# Editing a minibinder against TATA-box-binding protein

The target is the TATA-box-binding protein of Methanomicrobiales, an archaeal form of the factor that recognizes promoter DNA.

Target sequence: MRKLEIVNVVATGTLTESLDLEKLHQNLPGTVKSTSHWLKYRLPENNKYIAFYKSGKFLLTGKDVLDKQDELCARILDILRKADVAYTLDHLTINNIVCKTSVKLNKSLDVIIEQADPKKGSYEPEQFPGLIYKDWGVSFLLFSSGSVIITGAKKIEESQNGFNNFVQFLSKI

Starting design, a helical minibinder of 63 residues: MKSAWERIESMDRKELDELVDEYIEIYGNEEIVKLFKKAKSDEIRQFLVVAFLADPLEIEQEQ

All structures and changes in binding described here come from computation, not laboratory measurement.

The binder lays its second, third and fourth helices across the target's strands and neighboring loops. Helix 2 lies by target Trp38, Lys40 and Tyr49, helix 3 reaches target Val7 and Phe128, and helix 4 runs past target Leu141, Thr151 and Val10. Each design is compared with the reference, the best design so far, which is initially this one.

1. The edits are Glu18Gln and Ile26Leu. Glu18 has no steady target contact, while Ile26 rests on target Tyr49 and Thr61. In this variant, predicted recognition of the target is better, and it becomes the reference. Leu26 touches target Tyr49 and Ala51 and forms a backbone hydrogen bond to target Thr61, while Gln18 stays clear. Helix 2 may sit more comfortably, but neither edit can be credited alone.

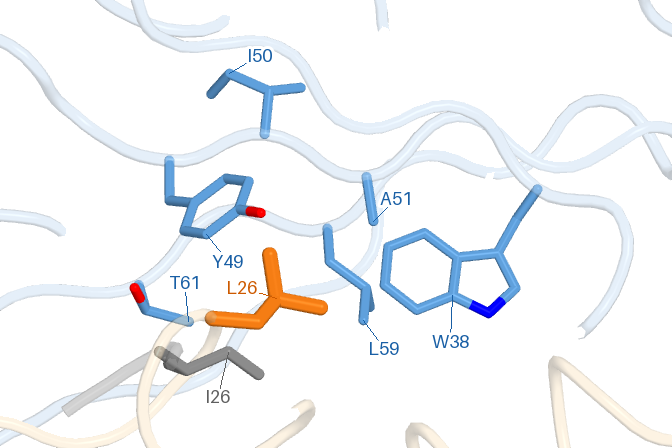
Ile26Leu near target Tyr49, Ala51 and Thr61, with the old side chain gray, the new one orange and target residues blue. The close-ups each come from a single predicted structure, whose polar contacts are dashed; the text counts only contacts that most of the models share.

2. Next come Glu22His, Glu25Asn and Ile44Met. Glu22 lies against target Trp38 and forms a salt bridge with target Lys40, Glu25 grazes target Arg42 and Tyr49, and Ile44 meets target Phe128. What these edits produce is far weaker predicted binding, so the reference stands. The binder cannot be placed reliably, leaving no new contacts to read. Removing acids beside a basic patch of the target is one plausible cause.

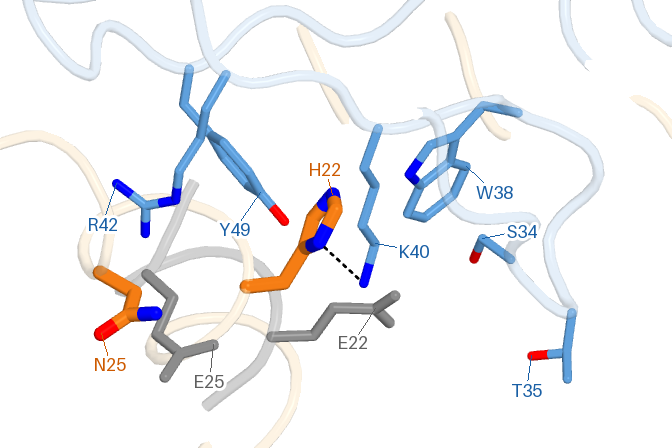
Glu22His and Glu25Asn near target Trp38, Lys40, Arg42 and Tyr49.

3. This design combines Phe47Trp, Ala51Tyr and Ile59Glu. Phe47 covers target Ile132, Lys134, Ser139 and Leu141, the Ala51 backbone hydrogen-bonds to target Asn96 and Thr151, and Ile59 contacts target Thr12, Tyr53 and Lys57. The combination probably impairs binding, by prediction, and is dropped. Trp47 retains only target Ile132. Tyr51 reaches target Lys134 but loses the Asn96 bond, and Glu59 trades broad packing for a salt bridge with target Lys57. The larger rings may crowd a closely fitted surface.

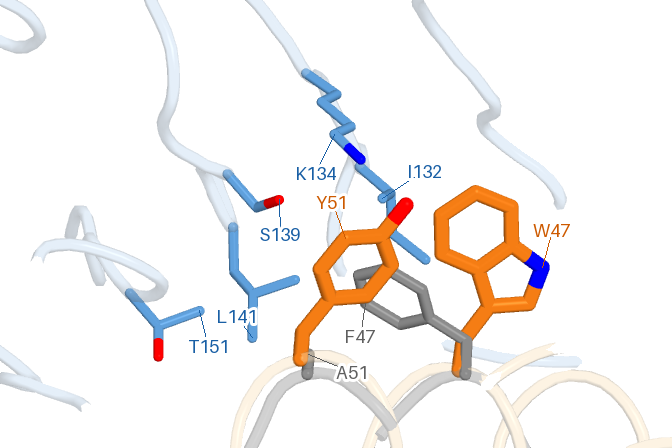
Phe47Trp and Ala51Tyr near target Ile132, Lys134, Leu141 and Thr151.

4. The edits are Glu60Gln and Gln63Asn. Glu60 touches target Ser36 and hydrogen-bonds to target Trp38, while Gln63 touches target Tyr53 and bonds to the backbone of target Lys54. Against the reference, predicted binding comes out about equivalent, and neither edit is kept. Gln60 moves to target Tyr53, and Asn63 still touches target Lys54 without the bond. This end of the binder seems to tolerate similar, neutral polar side chains.

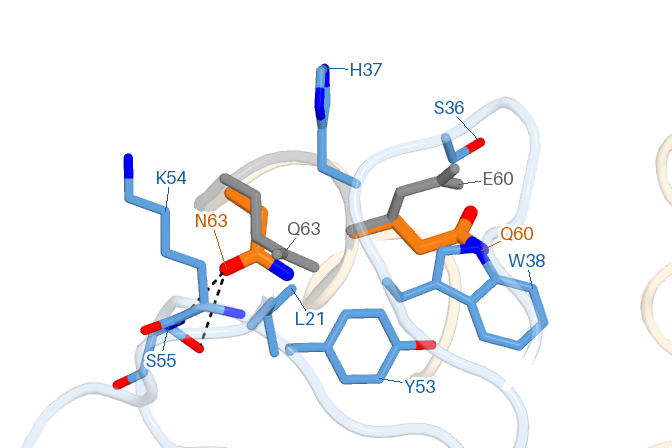
Glu60Gln and Gln63Asn near target Ser36, Trp38, Tyr53 and Lys54.

5. Here Ile44Val is examined, at a residue that leans on target Phe128. Modelled binding is essentially unaffected, so Ile44 stays. Valine, one carbon smaller, still reaches the same ring, which suggests that either branched hydrophobic side chain is enough.

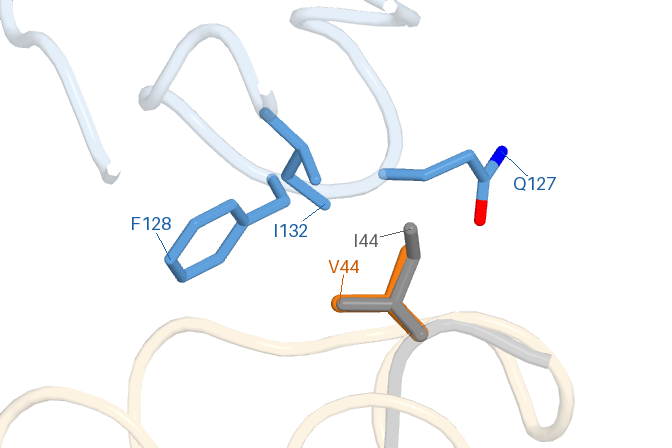
Ile44Val beside target Gln127, Phe128 and Ile132.

6. This design carries Glu25Asp and Lys38Ala. Glu25 only brushes target Arg42 and Tyr49, and Lys38 lies on target Phe128 and Pro129. The variant is predicted to recognize the target better and becomes the reference. Asp25 forms a salt bridge with target Lys40 and a hydrogen bond with target Tyr49, while Ala38 keeps the lysine's contacts. A better-placed acid could explain the gain, as could removing a charge from a nonpolar spot.

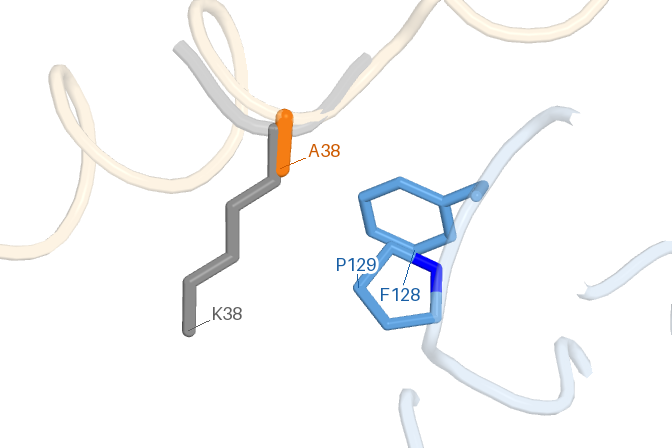
Lys38Ala beside target Phe128 and Pro129.

7. The edits are Met1Arg, Asp25Glu and Asp55Ala. Met1 has no lasting contact, Asp25 engages target Lys40 and Tyr49, and Asp55 touches target Asn95. What they produce is tighter predicted binding, and all are carried forward. Arg1 stays off the target, while Glu25 and Ala55 keep their predecessors' contacts, so either acid appears to serve at position 25. Ala55 may spare the cost of partly burying a charge, but the contacts do not explain the gain.

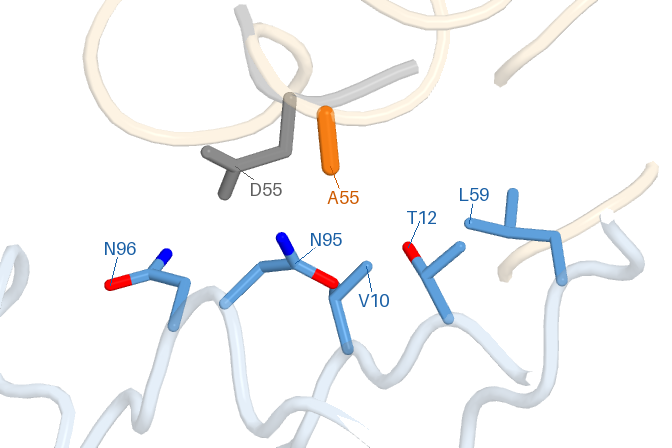
Asp55Ala near target Val10, Asn95 and Asn96.

8. Glu31Ile replaces a residue that lies along target Lys100 and forms a salt bridge with it. The prediction is that this probably improves binding, and the design becomes the reference. Ile31 still touches target Lys100 and adds target Val7. A lysine's long stem is itself nonpolar, so hydrophobic packing here is likely worth more than the charge pair it replaces.

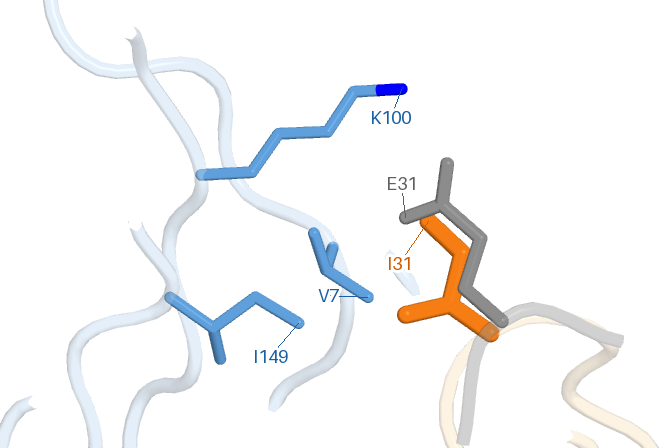
Glu31Ile near target Val7, Lys100 and Ile149.

9. This design combines Lys14Glu, Phe47Glu and Ile59Leu. Lys14 has no steady contact, Phe47 spans the target patch from Ile132 to Leu141, and Ile59 meets target Thr12, Tyr53 and Lys57. Compared with the reference, predicted binding is worse, and the edits are discarded. Glu14 stays clear, and Leu59 keeps the old contacts while adding the target's own Leu59. Glu47 gives up its packing for a salt bridge with target Lys134. That lost hydrophobic cover is the likeliest cause, although it is not tested alone.

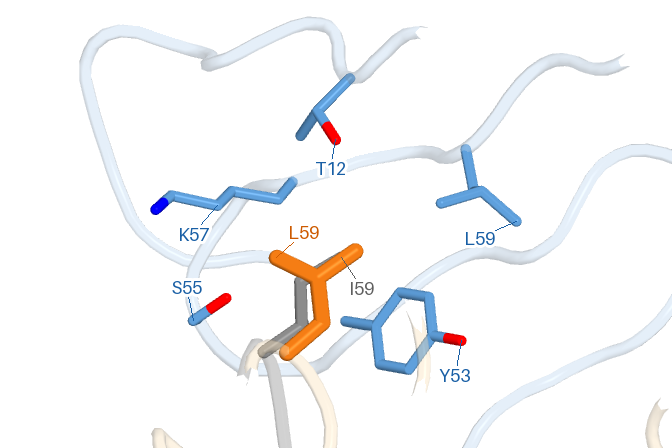
Ile59Leu near target Thr12, Tyr53, Lys57 and Leu59.

10. Here Glu22Tyr is examined. In the current reference, Glu22 hydrogen-bonds to target Thr35 and Ser36. Computed binding is greatly diminished, so Glu22 stays. Tyr22 lies against target Trp38 without those bonds, and neighboring binder Tyr23 loses its hold on target Trp38 and Tyr53. A bulky ring seems a poor substitute for a carboxylate that can accept hydrogen bonds from this polar edge.

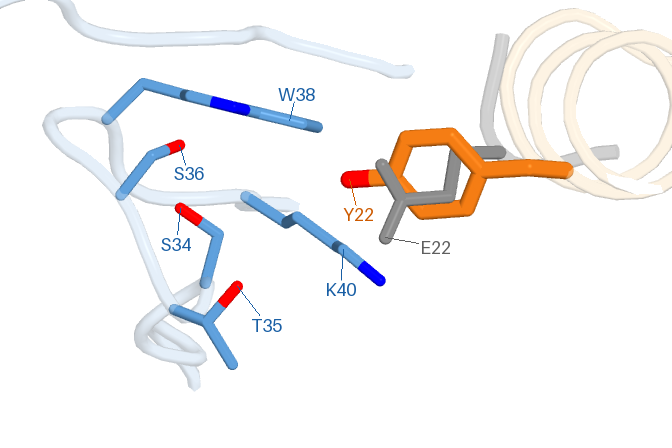
Glu22Tyr near target Thr35, Ser36 and Trp38.

11. The edits are Gln18Tyr, Glu22Tyr and Phe52Thr. Gln18 now hydrogen-bonds to target Thr35, Glu22 to target Thr35 and Ser36, and Phe52 sits on target Val98, Leu141 and Thr151. In this variant, predicted recognition is much poorer, and the reference is unchanged. Tyr18 makes no steady contact, Tyr22 touches target Trp38 and bonds to target Ser34, and Thr52 scarcely reaches the strands. Because Glu22Tyr alone already causes a large drop, the cost of the other edits is unknown.

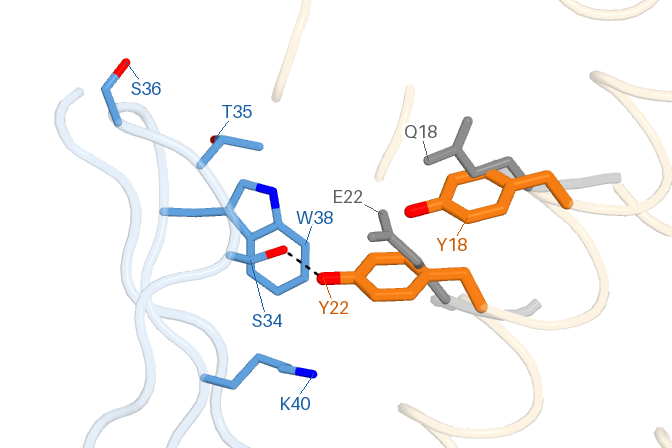
Gln18Tyr and Glu22Tyr near target Ser34, Thr35 and Trp38.

12. Phe52Leu changes the residue seated on target Val98, Leu141 and Thr151. What it produces is much weaker modelled binding, and it is not kept. Leu52 retains target Val98 and Thr151 but misses Leu141, and binder Tyr23 again loses its contacts. Hydrophobicity alone appears insufficient: the broad phenyl ring probably fills this site as a smaller side chain cannot.

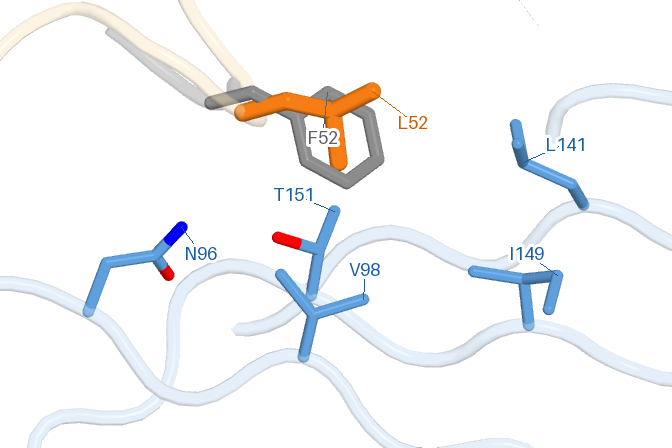
Phe52Leu near target Val98, Leu141 and Thr151.

13. This design carries Tyr23Asn, Glu60Phe and Glu62Lys. Tyr23 hydrogen-bonds to target Trp38 and Tyr53, Glu60 bonds to target Trp38, and Glu62 forms a salt bridge with target Lys57. Together the edits are expected to impair binding severely, and they are dropped. Asn23 hardly reaches target Trp38, Phe60 touches target Ser36 and Trp38 without a hydrogen bond, and Lys62 puts a positive charge beside target Lys57. Lost bonds and repulsion may both contribute.

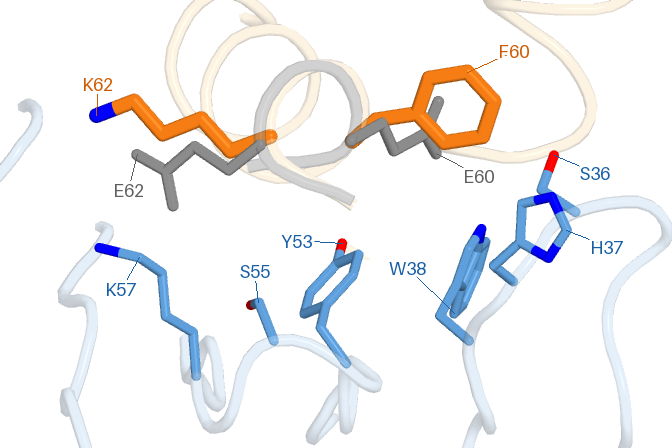
Glu60Phe and Glu62Lys near target Ser36, Trp38 and Lys57.

14. Ala51His alters the residue whose backbone bonds to target Asn96 and Thr151. Set against the reference, predicted binding is far worse, so Ala51 remains. His51 gains a hydrogen bond to target Ser139 and keeps the one to Thr151, but loses Asn96, just as Tyr51 does in design 3. A small side chain probably lets the helix come close enough for its backbone to bond fully.

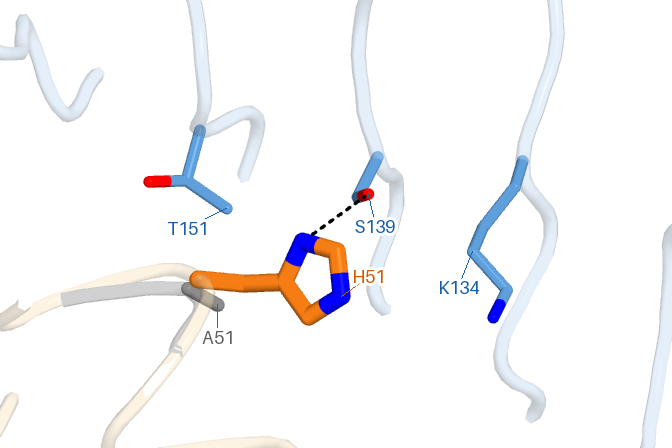
Ala51His near target Lys134, Ser139 and Thr151.

15. Here Leu53Phe is examined, at a residue with no steady target contact. Predicted binding is enhanced, and this becomes the reference. Phe53 only grazes target Asn8 and Val10, but binder Tyr27, Phe52 and Glu60 gain packing on target Leu59, Ile149 and Trp38, respectively. The ring may act indirectly by reseating its neighbors. Binder Tyr23 loses its contacts here too, so that loss alone is unlikely to explain the earlier drops.

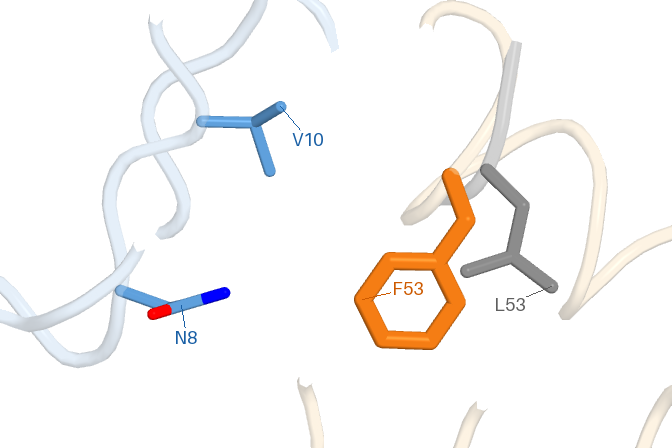
Leu53Phe near target Asn8 and Val10.

16. Glu60Lys reverses the charge of a residue lying against target Trp38. In this variant, computed recognition is far poorer, and Glu60 stays. Lys60 merely brushes target Ser36, and nearby binder Ile59 and Gln63 lose contacts with target Thr12 and Ser55. Since glutamine is tolerated in design 4, the trouble may be a positive charge near this lysine-rich part of the target, more than the missing acid.

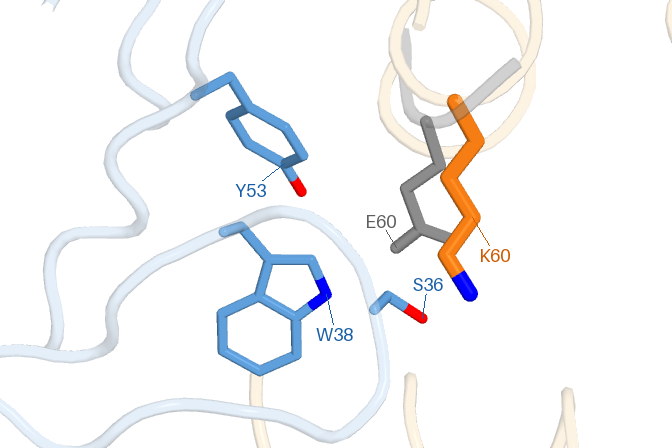
Glu60Lys near target Ser36, Trp38 and Tyr53.

17. Leu26Ile restores the starting residue where leucine now contacts target Trp38, Lys40 and Tyr49. What it produces is practically unaltered predicted binding, so Leu26 is retained. Ile26 touches the same residues. Either isomer seems to fit, which cautions against attributing the gain in design 1 to leucine alone.

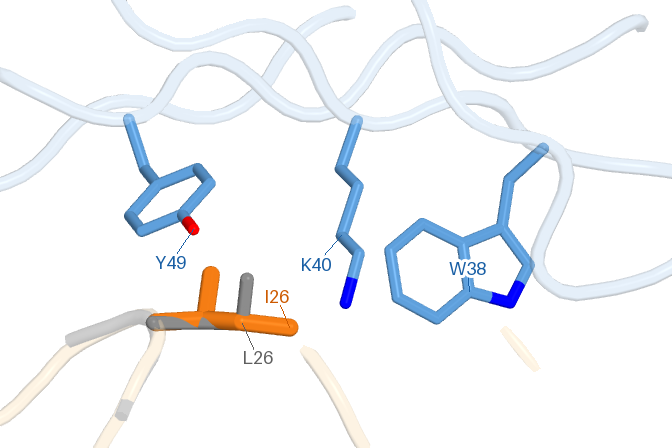
Leu26Ile near target Trp38, Lys40 and Tyr49.

The best overall is design 15, which carries Met1Arg, Glu18Gln, Ile26Leu, Glu31Ile, Lys38Ala, Leu53Phe and Asp55Ala. Its interface is modelled with confidence, and its predicted binding is far better than that of the start.

Final design: RKSAWERIESMDRKELDQLVDEYIELYGNEIIVKLFKAAKSDEIRQFLVVAFFAAPLEIEQEQ

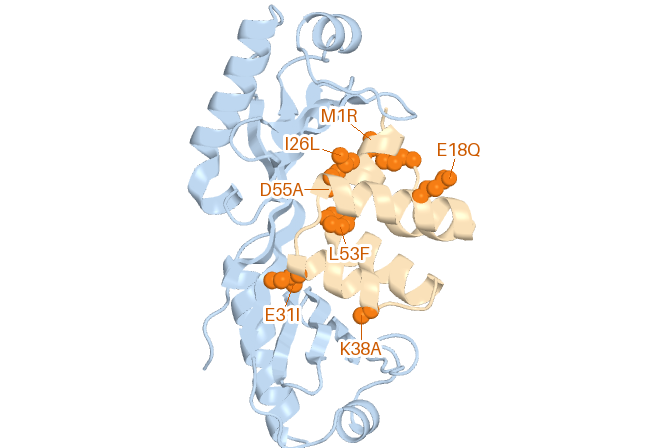
The final complex, with the target pale blue, the binder pale orange and side chains that differ from the start as orange spheres.

For this target, the predictions favor a largely hydrophobic interface centered on helix 4. Binder Phe52 covers target Val98, Ile149 and Thr151, and Ala51 leaves room for backbone bonds to target Asn96 and Thr151. Phenylalanine is also favored at 53 and, on evidence from combined edits only, at 47. Around this center, aliphatic side chains suit binder positions 26 (leucine or isoleucine), 31 (isoleucine), 44 (isoleucine or valine) and 59 (isoleucine), and alanine serves at 38 and 55.

At the rim, the predictions favor glutamate at binder position 22, although its contacts vary between models, and either acid at 25. Position 60 accepts glutamate or glutamine, and Glu62 complements target Lys57. They disfavor rings at 22 or 51, a smaller side chain at 52, and lysine at 60 and possibly 62. Trading hydrophobic packing for a salt bridge also looks unpromising, since both designs that do so lose predicted binding, while the opposite trade at position 31 gains it.